The site on this NIPSNAP family protein from Oricola poses a mixed chemical problem: a largely aromatic pocket, set between helices and strands, is ringed by lysines, arginines and glutamates. A binder has to deal with both kinds of surface within a few residues.

Target sequence: MLYEMRVYEHVEGCADKVRQRFIEEVVPRLPGHGIELLGVFTDADSGMLTYLTRYEDEEARDKAWASFGGDEGWKAAKAASEANGPLIAKQHKTVLKPLVPGLPNS

Starting binder, a 118-residue nanobody: QVQLVESGGGLVQAGGSLRLSCAASRSSIIGYDMGWYRQAPGKQRELVADIFVDGITRYADSVKGRFTIARDNAKNTAYLQMNSLKPEDTAVYYCNADHTSYPLESLWGQGTQVTVSS

This is the structural model for those sequences.
Amino acid sequence: MLYEMRVYEHVEGCADKVRQRFIEEVVPRLPGHGIELLGVFTDADSGMLTYLTRYEDEEARDKAWASFGGDEGWKAAKAASEANGPLIAKQHKTVLKPLVPGLPNS
Amino acid sequence: QVQLVESGGGLVQAGGSLRLSCAASRSSIIGYDMGWYRQAPGKQRELVADIFVDGITRYADSVKGRFTIARDNAKNTAYLQMNSLKPEDTAVYYCNADHTSYPLESLWGQGTQVTVSS
């Protein structure tokens, strides 16, 4: 099992739009592309979106995100939300190893 | 960070042709799916064409048979050949690059105006 944390640095003024788009457009589509979401959070100080995912391995992760990126419904939602420019300035990715067995699936 | 710059827009008569270019800098486009989108005044930004890292292409129904997307990874550039242009094709055209592993990040050019006169 491969675990990954992703953190999105939002464009100034776009924190709420990033969160709303993630909840409404991203989360519902993740299972159909083989992406298991373990948890979604915001940084209490910065408001940056932070979330955890799990995959069988690195190849499965890469294929799953490529599949998600090609989803026509997602591409339409992304383009519409970014009509005035991108919402995310930078993202950070960290591959994680679990230290405690039996991490929650939700 | 990839930086995208569009060129090749302008004024053209209906039935004419234009070729848009999207030059990438600071990083290779090899790991990116490339796309062209357009936005007319008062409308949402819409997909025109995609070309994936494996070379597979997709087109909006409104442009099929008239537009052709291509990529040249060696020149770090994506192209949109637009033939048989109609007044309805008038819009700002944007180049987009999405990394195959991180598709929520957006790389957009500043756009190039295409105006089709009747």
């Amino acid at each position: 099992m491969l675990y990954e944390m992703r953190v999105y640095e939002h464009v100034e003024g776009c924190a709420d739009k990033v969160r709303q788009r993630f909840i409404e457009e991203v989360v519902p589509r993740l299972p159909g592309h083989g992406i298991e979401l373990l948890g979604v959070f915001t940084d209490a100080d910065s408001g940056m979106l932070t979330y955890l995912t799990r995959y069988e391995d690195e190849e499965a992760r890469d294929k799953a995100w490529a599949s998600f990126g090609g989803d026509e419904g997602w591409k339409a939602a992304k383009a519409a939300s970014e009509a005035n420019g991108p919402l995310i300035a930078k993202q950070h990715k960290t591959v994680l190893k679990p230290l405690v067995p039996g991490l929650p699936n939700s | 960070q990839v930086q995208l710059v569009e060129s090749g827009g302008g004024l053209v008569q209906a039935g004419g042709s234009l070729r848009l270019s999207c030059a990438a800098s600071r990083s290779s486009i090899i790991g990116y799916d490339m796309g062209w989108y357009r936005q007319a005044p008062g409308k949402q930004r819409e997909l025109v064409a995609d070309i994936f890292v494996d070379g597979i292409t997709r087109y909006a129904d409104s442009v099929k048979g008239r537009f052709t997307i291509a990529r040249d990874n060696a020149k770090n550039t994506a192209y949109l050949q637009m033939n048989s242009l109609k007044p309805e094709d008038t819009a700002v055209y944007y180049c987009n690059a999405d990394h195959t592993s991180y598709p929520l990040e957006s790389l957009w050019g500043q756009g190039t105006q295409v105006t089709v006169s009747s």

Every structure and every effect on binding here comes from computation, not measurement. Numbering is sequential along each chain, with no antibody scheme, and substitutions are always in the binder. The baseline is the best design so far, initially the starting one, whose CDR3 reaches into the pocket while CDR2 and the framework rest against the helical rim.

Trial 1 is S101H+S106E, both in CDR3. The S101 backbone hydrogen-bonds to target R6, while S106 bonds to target K78 and E82 and lies against target P86. The predicted effect on binding is strongly negative. No reliable pose emerges; a glutamate beside target E82 could be repelled, but either substitution may be responsible.

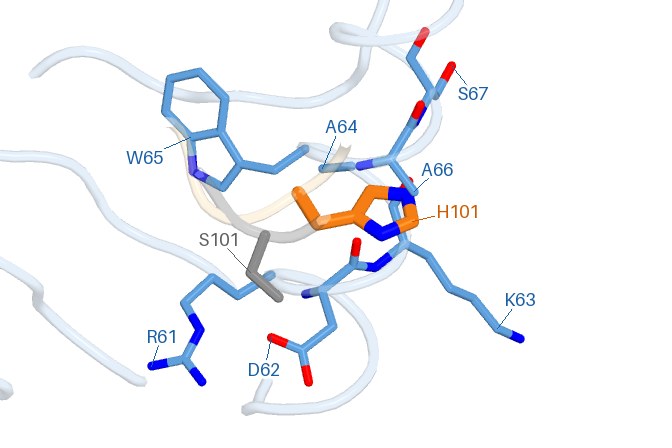
S101H is laid onto the baseline pose near target D62, W65 and A66, with the old side chain gray, the new one orange and target residues blue. Throughout, dashed lines are the polar contacts of just the one model drawn; the description keeps to bonds found in a majority of the models.

Trial 2, D50N+S101T, alters S101 again, along with the CDR2 aspartate that forms a salt bridge with target K75. Predicted affinity falls. N50 has no stable partner, T101 meets target D62, and framework R45 loses contacts with target A79 and A83. The missing salt bridge plausibly contributes.

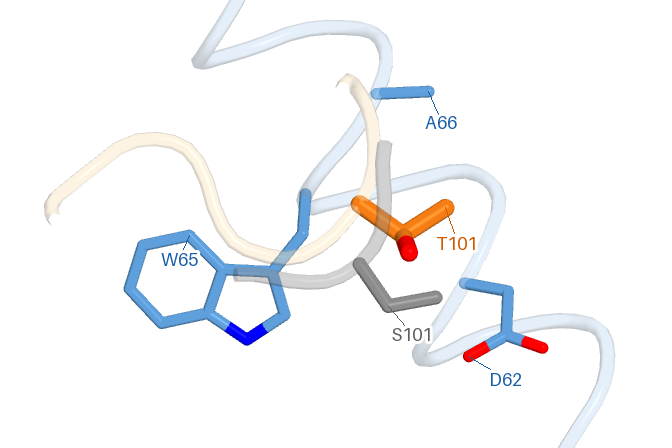
S101T is shown with target D62, W65 and A66.

Trial 3 is F52V+S106F. F52, in CDR2, rests on target G70, and S106 bonds to target K78 and E82. The expected effect on affinity is severely detrimental. The complex is too uncertain to read, though phenylalanine cannot supply the hydrogen bonds of a hydroxyl.

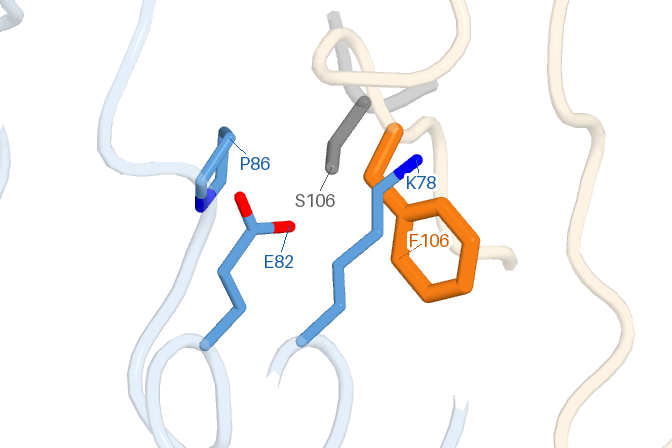
S106F is shown with target K78, E82 and P86.

Trial 4, P103E, replaces a proline that lies against target W65, F68 and G69, its backbone bonded to target K78. The binder is predicted to underperform the baseline by a wide margin. There is no dependable pose, but a carboxylate is probably costly to bury against aromatic rings.

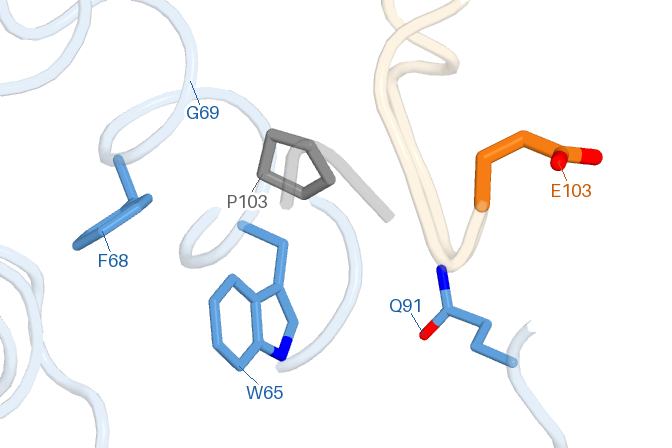
P103E is overlaid on the baseline pose beside target W65, F68, G69 and Q91.

Trial 5, P103I+E105P, changes that proline together with E105, which touches target Q91 and hydrogen-bonds to its backbone and to target K78. Computed binding trails the baseline badly. No clear pose results; the pair removes one backbone constraint and adds another, which may distort the loop.

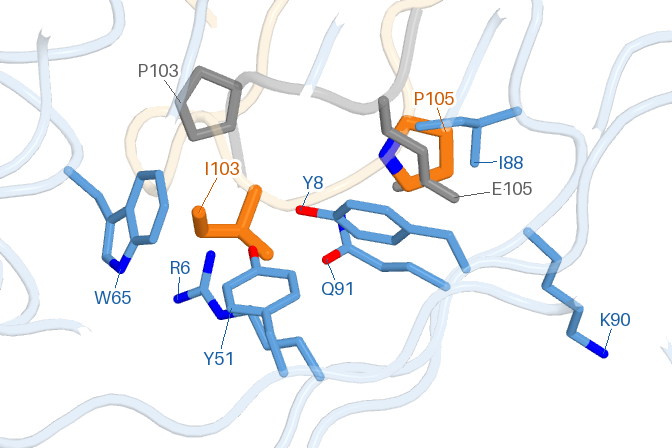
P103I+E105P is overlaid on the baseline pose near target Y8, W65, I88 and Q91.

Trial 6, D50E+P103S, lengthens the acid paired with target K75 and puts serine where proline meets target W65 and F68. The modelled effect on binding is strongly negative. The binder finds no settled placement. Losing proline fits the earlier results, although D50E may also contribute.

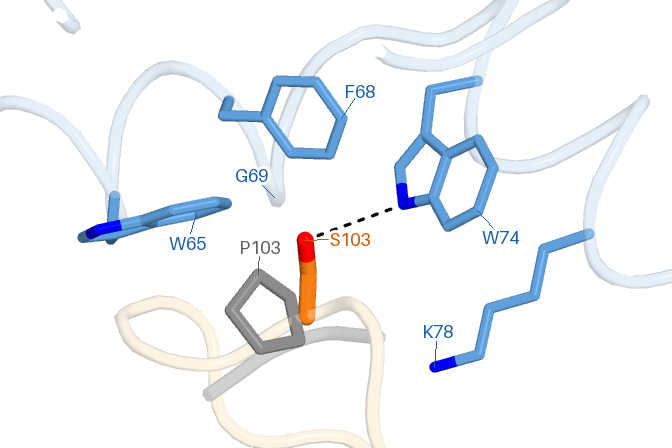
P103S is shown with target W65, F68, G69, W74 and K78.

Trial 7 is L104F. This leucine sits in the pocket among target Y8, F22, V26, W65, F68 and W74. Predicted affinity falls steeply. With no trustworthy pose, I can only infer that the larger, rigid ring does not fit.

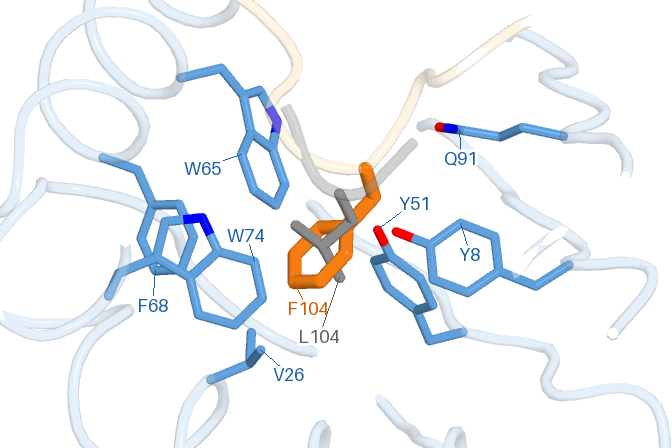
L104F is shown among target Y8, V26, W65, F68 and W74.

Trial 8 is R58N+E105V. R58, in CDR2, pairs with target E72 and bonds to the target G70 backbone, but sits near the like charge of target K75; E105 contacts target K78 and Q91. The expected effect on affinity is beneficial, and both substitutions enter the baseline. V105 lies against target Y8, I88 and Q91, N58 only grazes target E72, and binder D98 loses its bridge to target K75. Added hydrophobic contact and relieved repulsion are both plausible causes.

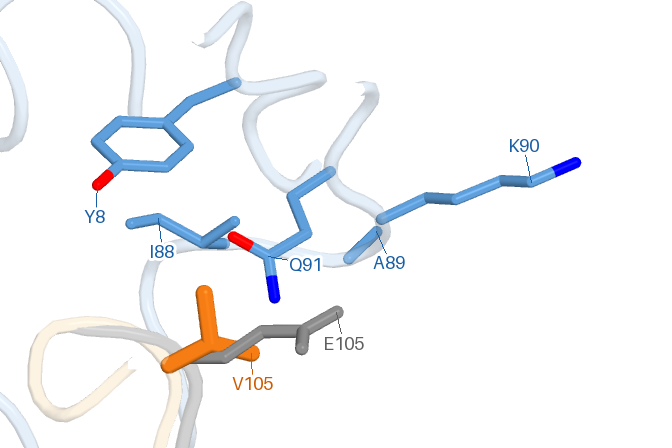
E105V is shown with target Y8, I88 and Q91.

Trial 9, P103W, replaces a proline that now rests on target W65 and G69. The binder is predicted to fall far short of the baseline. No credible pose is found. Since tryptophan fares badly too, hydrophobicity alone seems insufficient, and proline's compact shape or backbone constraint probably matters.

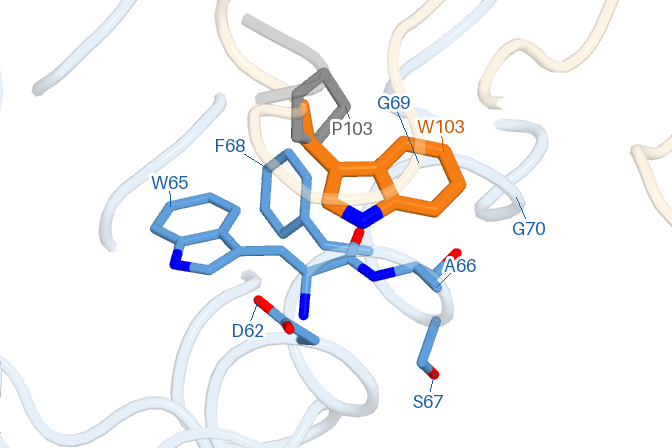
P103W is overlaid on the baseline pose near target W65, A66, F68 and G69.

Trial 10 is F52Q+S101V. F52 now just brushes target G70 and K75, while S101 bonds to target R6 and D62. Computed binding trails the baseline. Q52 makes no lasting contact, V101 touches target D62 without bonding, and framework Y37 and R45 come away from target A79. Losing the serine's hydrogen bonds may be part of the cost.

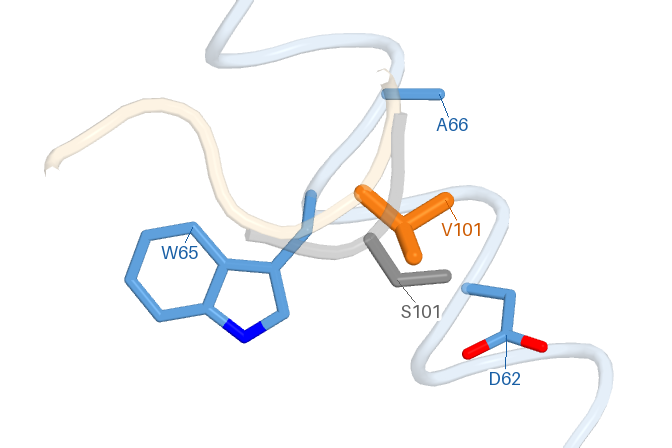
S101V is shown with target D62, W65 and A66.

Trial 11, D98E+S101V, combines the same serine substitution with a longer version of the acid that pairs with target K78. The predicted effect on binding is negative. E98 keeps the bridge, but the bond to target D62 and the same framework contacts disappear. All three variants with a β-branched residue at 101 loosen binder R45, suggesting a shifted pose, though none isolates that position.

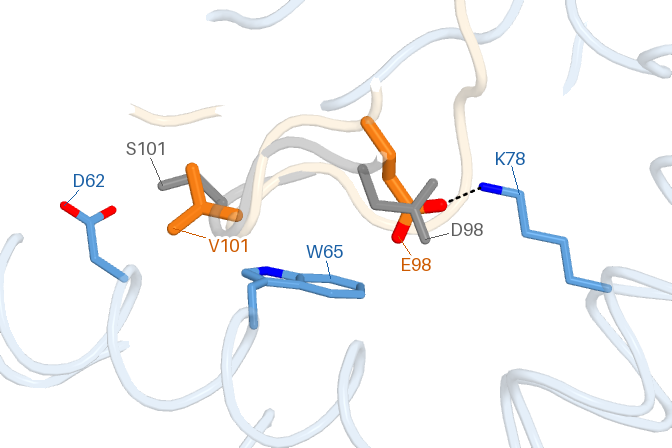
D98E+S101V is shown with target D62, W65 and K78.

Trial 12, D33N, neutralizes a CDR1 aspartate that has no regular contact with the target. Predicted affinity rises, and D33N joins the baseline. N33 has no steady partner either, so direct contacts do not explain the gain. Binder D50 no longer sits close to target E72, which hints at an indirect electrostatic benefit.

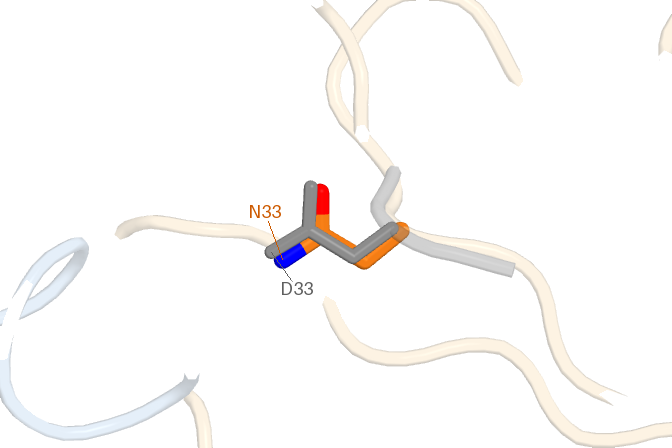
D33N is shown with no target residue near enough to draw.

Trial 13 is T100V+Y102E. T100 makes a backbone-to-backbone hydrogen bond with target A66, and Y102 lies across target R6, Q91 and K93. No appreciable effect on affinity is expected, so the baseline stands. V100 keeps the backbone bond, and E102 forms a salt bridge with target K93, perhaps offsetting the lost ring.

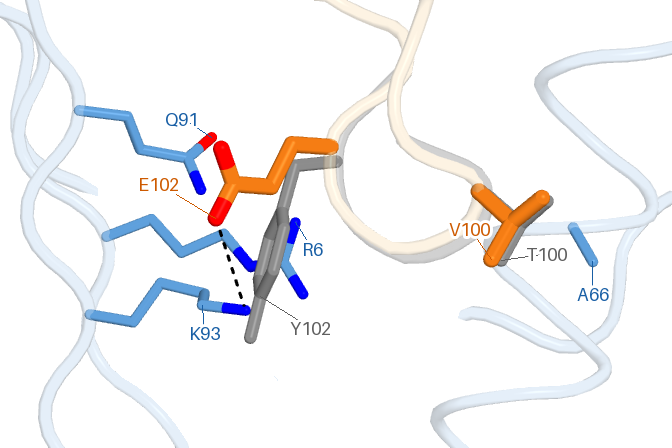
T100V+Y102E is shown with target R6, A66, Q91 and K93.

Trial 14 is N58F+S106W. N58 skims target K75, and S106 now leans on target K78. The binder is predicted to underperform the baseline greatly. W106 spreads over target K78, A79 and E82, F58 finds no partner, and binder F52 leaves target G70. Bulk at 106 may displace the binder, though F58 cannot be cleared of blame.

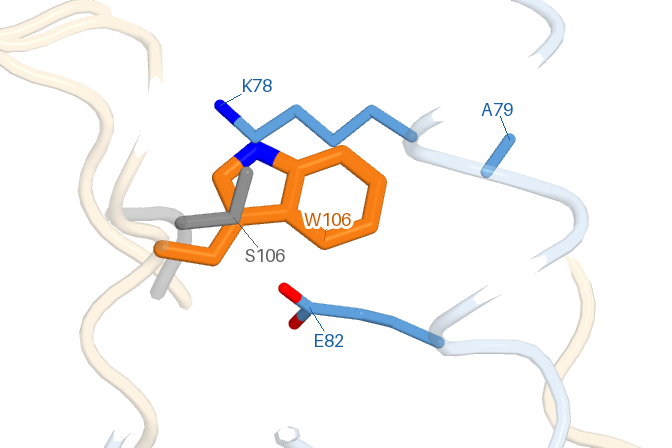
S106W is shown with target K78, A79 and E82.

Trial 15 is N96G+L104V. N96 lightly contacts target K78, while L104 fills the pocket, its backbone now bonded to target R21. Computed binding lags far behind the baseline. V104 no longer reaches target F22, G96 has no stable contact, and binder D50 loses its bridge to target K75. An underfilled pocket and a more flexible loop base could both contribute.

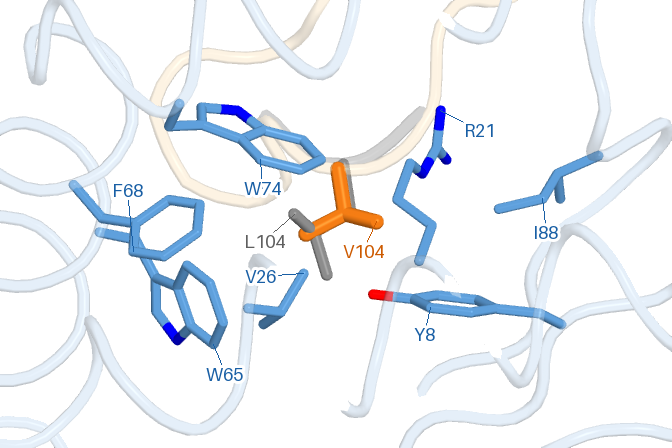
L104V is shown among target Y8, R21, V26, W65, F68 and W74.

Trial 16, Y102D, puts a short acid in place of the ring lying on target R6, Q91 and K93. The predicted effect on binding is neutral, and the baseline is kept. D102 forms a salt bridge with target R6 and a hydrogen bond with target Y8, so polar contacts can apparently stand in for the ring.

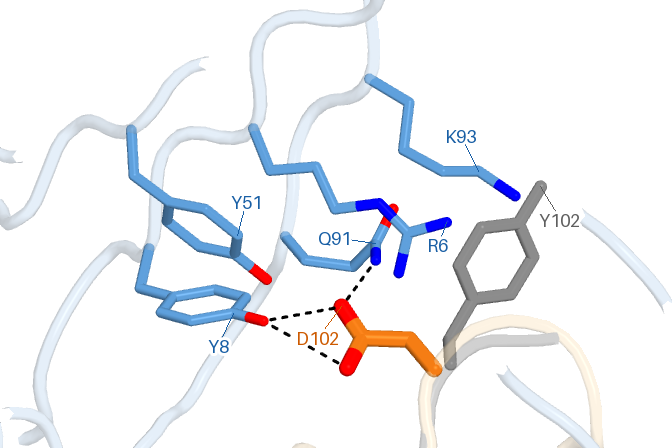
Y102D is shown with target R6, Y8, Q91 and K93.

Trial 17, D50E+S106I, changes the partners of target K75 and K78, respectively. Predicted affinity falls sharply. No pose is reliable enough to assign a cause; both D50E and larger residues at 106 have appeared only in losing pairs.

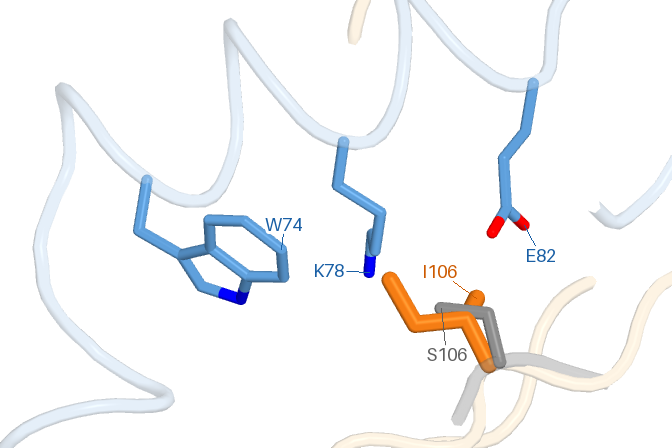
S106I is overlaid on the baseline pose beside target W74, K78 and E82.

Trial 18 is T100V+Y102S, again changing the threonine bonded to target A66 and the tyrosine on target R6, Q91 and K93. The expected effect on affinity is beneficial, and the pair enters the baseline. V100 retains the backbone bond, S102 hydrogen-bonds to target Q91 and K93, and binder S101 also bonds to that lysine. Trial 13 differs only at 102, so serine is favored over glutamate here, perhaps because its short hydroxyl suits both partners. The contribution of V100 is unresolved.

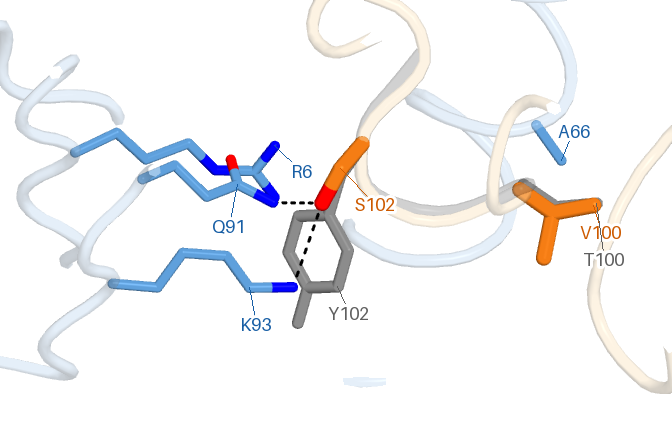
T100V+Y102S is shown with target R6, A66, Q91 and K93.

Trial 19, L104I+S106N, swaps the pocket leucine for its isomer and enlarges the serine against target K78. The binder is predicted to underperform the baseline. N106 gains a hydrogen bond to that lysine, but I104 loses contact with target F22 and the backbone bond to target R21. Valine also missed target F22, suggesting that β-branched side chains fill this pocket less well.

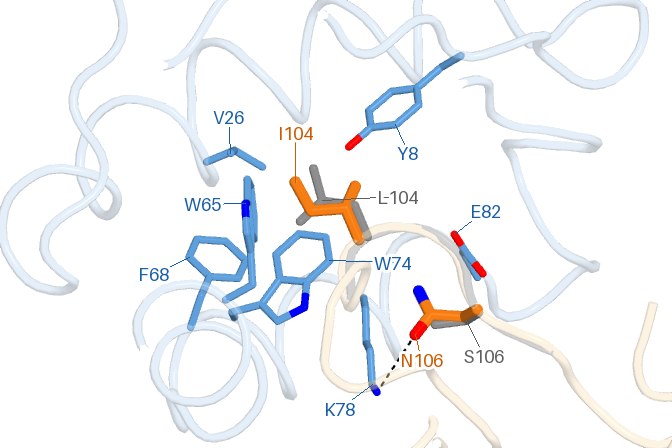
L104I+S106N is shown with target Y8, V26, W65, F68, W74, K78 and E82.

The best design is therefore that of trial 18, carrying D33N+R58N+T100V+Y102S+E105V. Its interface is modelled with confidence, and it is predicted to bind far better than the starting nanobody.

Final sequence: QVQLVESGGGLVQAGGSLRLSCAASRSSIIGYNMGWYRQAPGKQRELVADIFVDGITNYADSVKGRFTIARDNAKNTAYLQMNSLKPEDTAVYYCNADHVSSPLVSLWGQGTQVTVSS

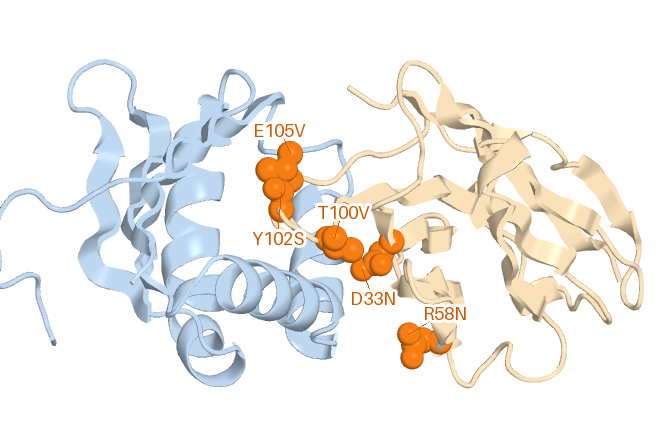
The whole final complex shows the target in pale blue, the binder in pale orange and the side chains that differ from the start as orange spheres.

The predictions favor a binder built around a closely fitted hydrophobic CDR3 tip: proline at 103 against target W65, F68 and G69, and leucine at 104 reaching target F22. Valine at 105 extends this patch to target Y8 and I88, although its gain is shared with R58N. Beside the tip they favor small polar residues, with serine at 101, 102 and 106. Position 102 also tolerates tyrosine or an acid, and position 100, which bonds through its backbone, accepts threonine or valine.

At the rim, the favored design keeps binder D50 and D98 paired with target K75 and K78, has neutral asparagines at 33 and 58, and holds framework Y37, R45 and W108 against the target stretch from K78 to P86. The predictions argue most directly against replacing P103 or enlarging L104. They also discourage β-branching at 104 and anything larger than serine at 101 or 106, though that evidence comes entirely from paired substitutions.